# Reshaping a nanobody against a DUF86 domain-containing protein

Our target was a DUF86 domain-containing protein from Micrococcales: MTGAEALAARYGERAVQSLRDLVTHCETAARLVARGRQAYDADEMLFHAAKSIIARAGECVDRLDKAGTGLPGDHPELELRQLKDARNFVTHTYDRVDPSMVWDMLAIDLPRVATRVREILTRGDQA

Our starting binder was this nanobody: QVQLVESGGRLVQTGGSLRLSCAASGDISSIGIMGWFRQAPGKEREFVAAIDLSDGKGYYADSVAGRFTISRDNAKNTVALQMNSLKPEDTAIYYCAAREVGRWFARFQYWGQGTQVTVSS

Co-folded model of the target and the binder:
């Protein structure tokens, strides 16, 4: 039984899909980061794209919360609450948010979330 | 409060290697991530590498991936950056930085003084 099958049995198929969608957004962030910091600094469209990626990642956490599964609380190592808080900050201060902070989220924090989510999808919800 | 002290910056030739070290002291129990940033003349400070202290996993900027390795020595509260295959573009002041557990959208709170790395042709 895969980790995804175990998570689906415990939290439902929609929760697993929300985790997969979250990983997909983190992978989009990685492609943006691969363009390099100089390109990011020179092109305001990449800054807006980075903020949009964080918003979409936060929506995945919203779906997990709305489903009432308890998954974010059961898995604090995924830091899903921190992601949701960061999304809320970015969306409420949109034009005033520091582009360097947004870059650091994409370059550091989203890869960490993706790594942790991939791990539980392969190993299950209990290590 | 947390204090960070970098060491190891010096002049090296293109293709050479260098190891930077960062010693952390003070109330370090709350630190979740340590890492390295760099700033070249006339450029903004940029992320180089970070290590997640909960699992020891390293994360790297694309410009250094495969050439730099971040590691930690828990016994000495030290984080190191091994830099191989150095290029003139790596010339910068390198700063050690630390961030508390769970503080995603806070800037890194603690910073060292910086150590100069110069890569000559």
């Amino acid at each position: 039984m895969t980790g995804a099958e175990a998570l689906a049995a415990r939290y439902g198929e929609r929760a697993v899909q929300s985790l997969r969608d979250l990983v997909t957004h983190c992978e989009t962030a990685a492609r943006l980061v691969a363009r390099g910091r100089q390109a990011y600094d020179a092109d305001e469209m990449l800054f807006h794209a980075a903020k949009s990626i964080i918003a979409r990642a936060g929506e995945c956490v919203d779906r997990l919360d709305k489903a009432g599964t308890g998954l974010p609380g059961d898995h604090p190592e995924l830091e899903l609450r921190q992601l949701k808080d960061a999304r809320n900050f970015v969306t409420h201060t949109y034009d005033r948010v520091d582009p360097s902070m947004v870059w650091d989220m994409l370059a550091i924090d989203l890869p960490r979330v993706a790594t942790r989510v991939r791990e539980i999808l392969t190993r299950g919800d209990q290590a | 409060q947390v204090q960070l002290v970098e060491s190891g910056g010096r002049l090296v030739q293109t293709g050479g290697s260098l190891r930077l070290s960062c010693a952390a002291s003070g109330d370090i129990s709350s630190i979740g991530i340590m890492g390295w940033f760099r700033q070249a003349p006339g450029k903004e400070r940029e992320f180089v590498a970070a290590i997640d202290l909960s699992d020891g996993k390293g994360y790297y900027a694309d410009s250094v991936a495969g050439r730099f390795t971040i590691s930690r020595d828990n016994a000495k509260n030290t984080v190191a950056l091994q830099m191989n295959s150095l290029k003139p573009e790596d010339t910068a002041i390198y700063y050690c930085a630390a961030r508390e557990v769970g503080r995603w959208f806070a800037r890194f709170q603690y910073w060292g003084q910086g150590t100069q790395v110069t890569v000559s042709s």

The site was a mostly helical surface of the target. It offered a basic patch at Arg112 and Arg116, an exposed Ile108 beside the acidic Asp109, and a largely nonpolar stretch including Leu83, Ala86 and Val113. Residues are numbered sequentially along each chain, not by an antibody scheme.

Keep in mind that all the structures and binding outcomes here were computed, and none was measured. Each variant was built on the best design so far, which I'll call the reference, and compared with it.

## 1. Asp52Glu + Ser54Glu + Arg107Leu

This variant was predicted to be very harmful, and the starting design remained the reference. In the binder's CDR2, Asp52 had formed salt bridges with target Arg112 and Arg116, while Ser54 hydrogen-bonded to Arg116. In CDR3, Arg107 had paired with target Asp98.

The variant could not be placed reliably on the target, so we have no new contacts to inspect. Glutamate suits arginine in charge, but its extra length may have fitted poorly, and leucine cannot form a salt bridge. Any of the three substitutions could have been responsible.

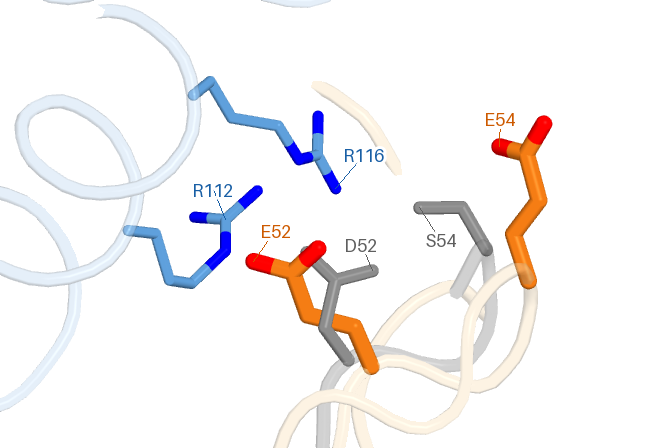
Asp52Glu and Ser54Glu, laid onto the reference pose near target Arg112 and Arg116, with old side chains gray, new ones orange and target residues blue. In every panel, a dashed line is a polar contact in that particular model; the discussion ignores those that don't recur across predictions.

## 2. Ile33Phe

On its own, Ile33Phe was predicted to be severely harmful, and it was dropped. The binder's Ile33, in CDR1, had rested against target Arg112, whose long side chain offers a surface for nonpolar packing. With phenylalanine, no dependable complex emerged. Both residues are hydrophobic, so I would suspect that the rigid ring was too bulky for the space.

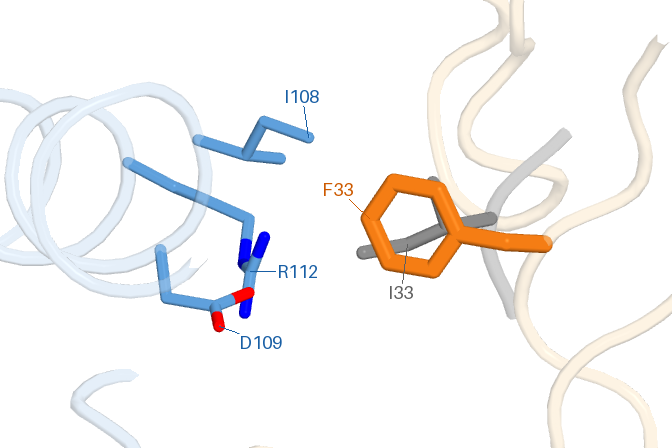
Ile33Phe near target Ile108, Asp109 and Arg112.

## 3. Met34Val + Ala106Lys

The prediction for this pair was helpful, and it became the reference. Neither binder position, 34 in CDR1 or 106 in CDR3, touched the target consistently before or after. Nearby, binder Trp104 gave up its packing against target Glu79 and picked up Met105. An indirect effect on loop shape is possible, but the contacts don't really explain the gain or tell us which substitution supplied it.

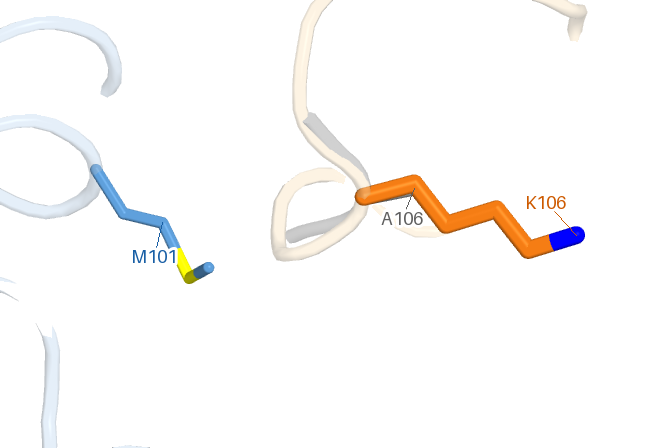
Ala106Lys near target Met101.

## 4. Arg99Met + Phe108Ile

Together, these CDR3 substitutions were predicted to be strongly harmful, so the reference stood. Binder Arg99 had made a salt bridge with target Asp109, despite lying near the like charge of Arg112, and binder Phe108 had covered target Ile108.

The variant had no trustworthy bound arrangement. Methionine removed the charge needed for the salt bridge, and isoleucine offered less surface than the ring. Either loss might have mattered.

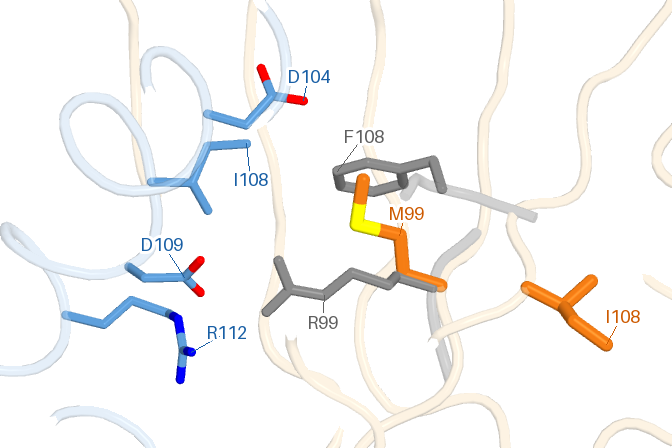
Arg99Met and Phe108Ile, laid onto the reference pose near target Asp104, Ile108, Asp109 and Arg112.

## 5. Ile33Leu

Moving a branch along this CDR1 side chain was predicted to be helpful, and Leu33 was carried forward. Where isoleucine had packed against target Arg112, leucine only brushed Arg112 and Ile108. Elsewhere, binder Arg107 gained packing with target Asp98. Leucine kept the size and nonpolar character of isoleucine, which may be why it fitted where phenylalanine had not, but such light contacts leave the improvement unexplained.

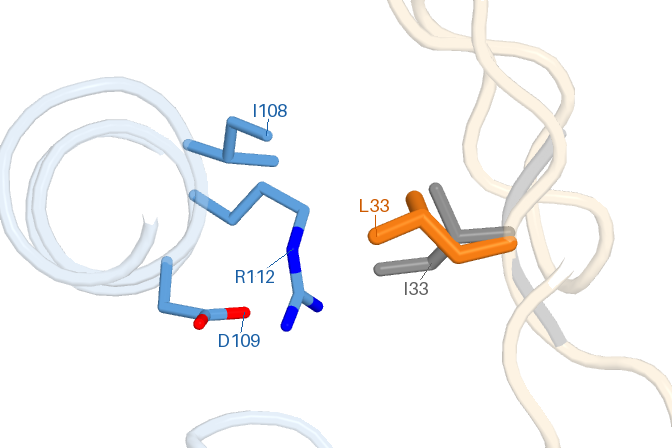
Ile33Leu near target Ile108, Asp109 and Arg112.

## 6. Asp52Ser + Asp55Arg + Arg99Tyr

This trio came out as very harmful in the prediction and was set aside. All three binder residues had formed salt bridges: Asp52 with target Arg112 and Arg116, Asp55 with Arg116, and Arg99 with Asp109.

No reliable complex was found afterwards. Notice that the substitutions removed all of those pairings and put a positive charge where Asp55 had faced an arginine. Poor charge matching is the natural inference, though we can't divide the blame.

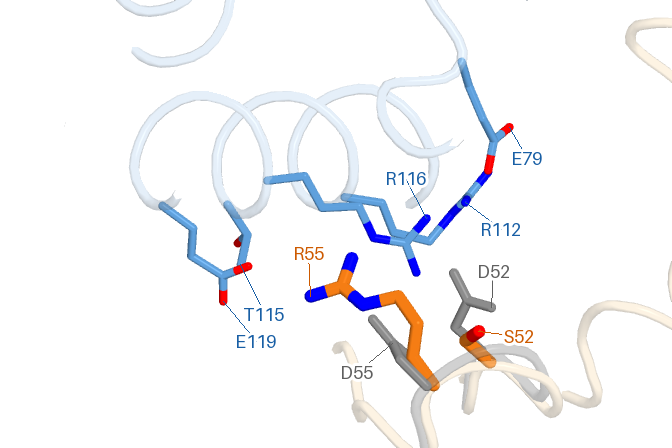
Asp55Arg and Asp52Ser, laid onto the reference pose near target Glu79, Arg112, Thr115, Arg116 and Glu119.

## 7. Lys106Gly

Removing the side chain at binder position 106 was predicted to be helpful, giving us a new reference. Lysine had made no lasting contact, whereas the glycine backbone hydrogen-bonded to target Asp109.

The neighbouring CDR3 residues shifted too. Binder Phe105 gained target Glu79 and Gln82, and now also lay against Leu83, Ala86, Asp109 and Val113, much of the surface Trp104 had covered at the start. Trp104 lost its hydrogen bond to Glu79. Glycine permits backbone angles that other residues disfavor, and this probably let the loop settle differently.

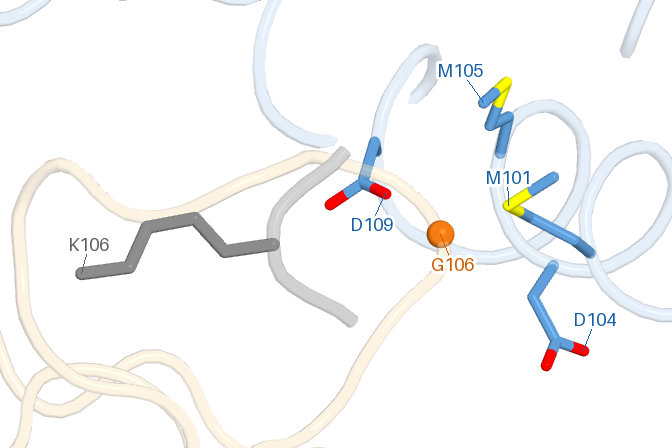
Lys106Gly, with the earlier binder laid onto the new pose, near target Met101, Asp104, Met105 and Asp109.

## 8. Ser54Gln + Phe105Ser

The computed effect of this pair was severely harmful, and neither substitution was kept. Binder Gln54 made no regular contact where serine had hydrogen-bonded to target Arg116. Binder Ser105 touched only target Phe89, abandoning the broad surface the ring had covered, and the bond from Gly106 to target Asp109 disappeared.

A small polar side chain is a poor replacement for a ring lying on leucine, alanine and valine. That makes Phe105Ser my main suspect, although it was not tested alone.

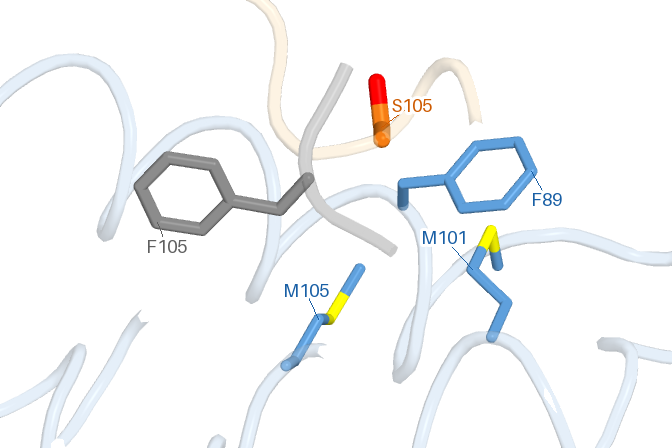
Phe105Ser, with the earlier binder laid onto the new pose, near target Phe89, Met101 and Met105.

## 9. Arg103Gly + Trp104Gln + Arg107Thr

Trimming these three CDR3 side chains was predicted to be helpful, and all three substitutions entered the reference. Binder position 103 only grazed target Gln82, as either arginine or glycine. Trp104 had by now been barely in reach of target Asp85, while its glutamine replacement packed against Met101. Binder Thr107 kept the contact with Met101 that arginine had made.

The loop may have benefited from shedding bulk and positive charge that did little at the interface, but the credit belongs to the set.

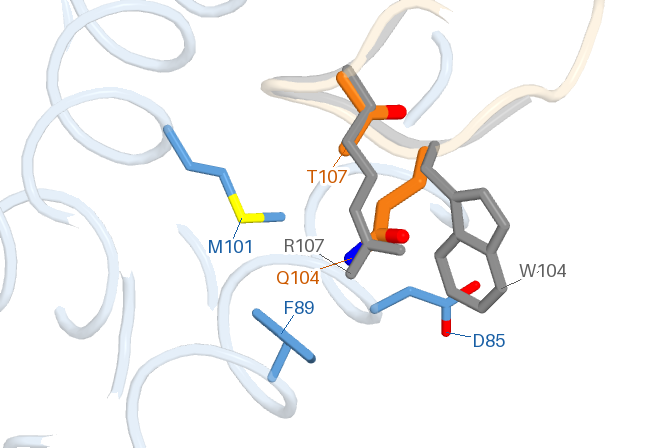
Arg107Thr and Trp104Gln near target Asp85, Phe89 and Met101.

## 10. Ser54Ala

This substitution was predicted to be harmless, with no real gain, so the reference kept serine. Without the hydroxyl, binder position 54 lost its hydrogen bond to target Arg116 and retained only a faint touch. The bond was apparently dispensable, perhaps because binder Asp52 also engaged that arginine.

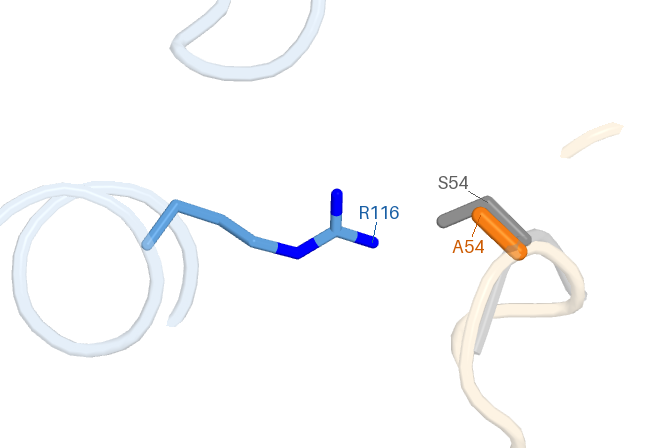
Ser54Ala near target Arg116.

## 11. Gly103Ala

Adding a methyl group here was neutral in the prediction, and glycine stayed. Binder position 103 skimmed target Gln82 either way, although binder Thr107 lost its packing on target Met101. This peripheral spot did not seem to need glycine's special flexibility.

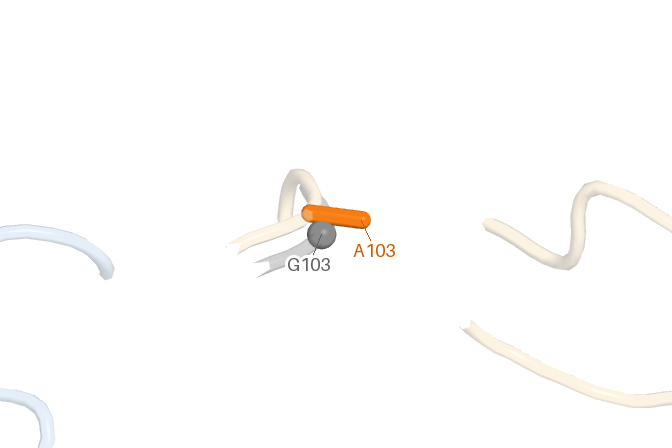
Gly103Ala, with no target residue close enough to be drawn.

## 12. Ser54Lys

Lysine at binder position 54 was predicted to be harmless and was not adopted. It replaced the hydrogen bond to target Arg116 with glancing contacts to Glu77 and Arg116. You might expect repulsion from the arginine, but a flexible lysine can presumably hold its charge away. As with alanine, the position looked tolerant.

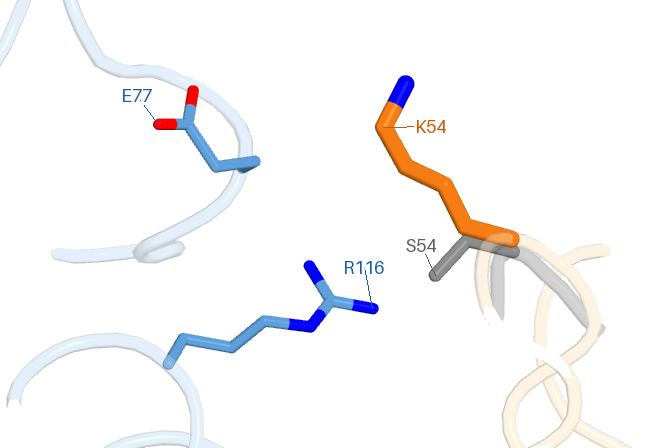
Ser54Lys near target Glu77 and Arg116.

## 13. Lys57His + Gln104Leu

Taken together, these substitutions were predicted to be harmless, leaving the reference unchanged. In CDR2, binder Lys57 had packed on target Thr115 and formed a salt bridge with Glu119, and histidine kept neither contact. In CDR3, binder Leu104 reached target Asp85 and Phe89 as well as Met101. The added packing may have offset the lost salt bridge, or both effects may have been small.

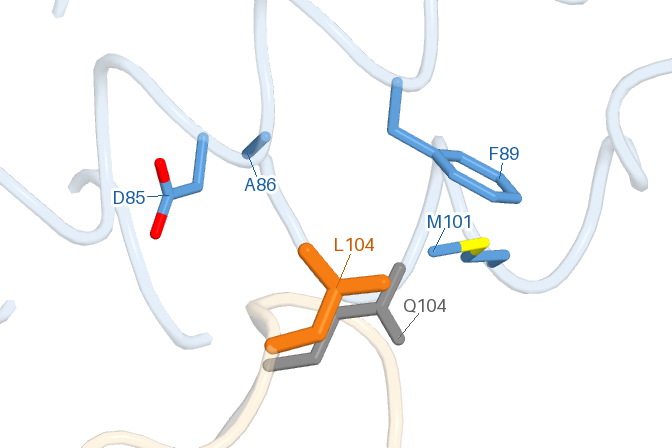
Gln104Leu near target Asp85, Ala86, Phe89 and Met101.

## 14. Leu33Ile

Restoring the original isoleucine made no appreciable predicted difference, so leucine remained. Both binder side chains packed against target Arg112. Leucine's earlier advantage therefore seems to have depended on its surroundings, and with CDR3 remodelled, either aliphatic residue served.

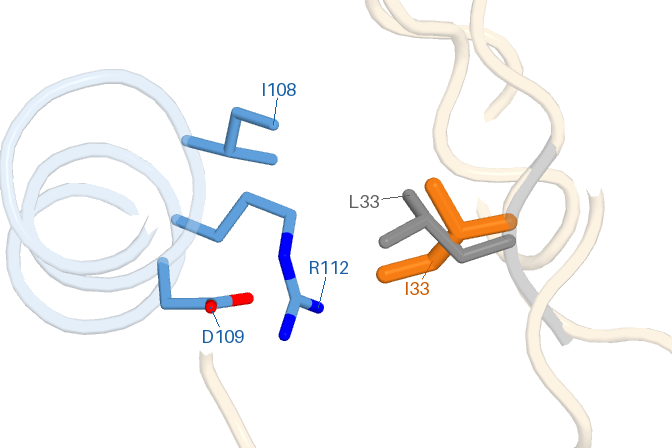
Leu33Ile near target Ile108, Asp109 and Arg112.

## 15. Asp52Arg + Phe108Trp

This combination was predicted to be harmful, and the reference held. Binder Arg52 found a salt bridge with target Glu79 and a hydrogen bond to the backbone of Glu77. However, it gave up the aspartate's salt bridges with Arg112 and Arg116 and now sat near Arg116's like charge. Binder Ser54, Lys57 and Tyr59 also lost contacts, with target Arg116, Thr115 and Pro111 respectively.

Binder Trp108 still covered target Ile108. The charge reversal is thus the likelier cause, though this pair cannot prove it.

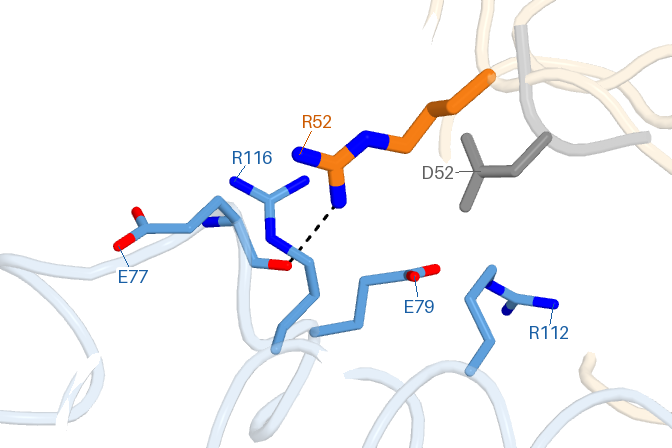
Asp52Arg near target Glu77, Glu79, Arg112 and Arg116.

## What this target wants from a binder

The best design overall was variant 9, which differed from the start by Ile33Leu + Met34Val + Arg103Gly + Trp104Gln + Ala106Gly + Arg107Thr. It was predicted to bind far better, with a confidently modelled interface.

Its sequence was: QVQLVESGGRLVQTGGSLRLSCAASGDISSIGLVGWFRQAPGKEREFVAAIDLSDGKGYYADSVAGRFTISRDNAKNTVALQMNSLKPEDTAIYYCAAREVGGQFGTFQYWGQGTQVTVSS

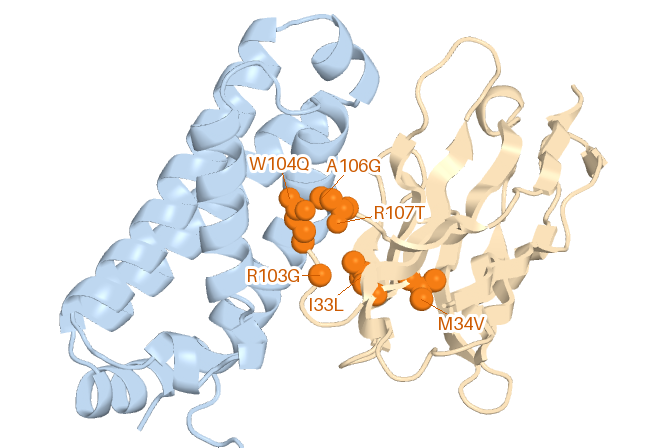
The final complex, with the target pale blue, the binder pale orange and side chains that differ from the start as orange spheres.

So what should you take away? The predictions favor matched charges, with binder Asp52 facing target Arg112 and Arg116, and binder Arg99 facing target Asp109. They favor an aromatic ring at binder position 105, over target Leu83, Ala86 and Val113, and Phe108 against target Ile108. Every variant altering these binder positions fared worse, though always with other substitutions alongside. Binder Phe37, Phe47 and Tyr59 supplied further packing but were never varied.

Single substitutions give the firmer guidance. They favor glycine at binder position 106, whose backbone met target Asp109, and leucine or isoleucine at 33, against target Arg112. Binder position 54 accepted serine, alanine or lysine, and 103 accepted glycine or alanine. On these predictions, avoid phenylalanine at 33, a small polar residue at 105, and removing or reversing the charges at 52 and 99.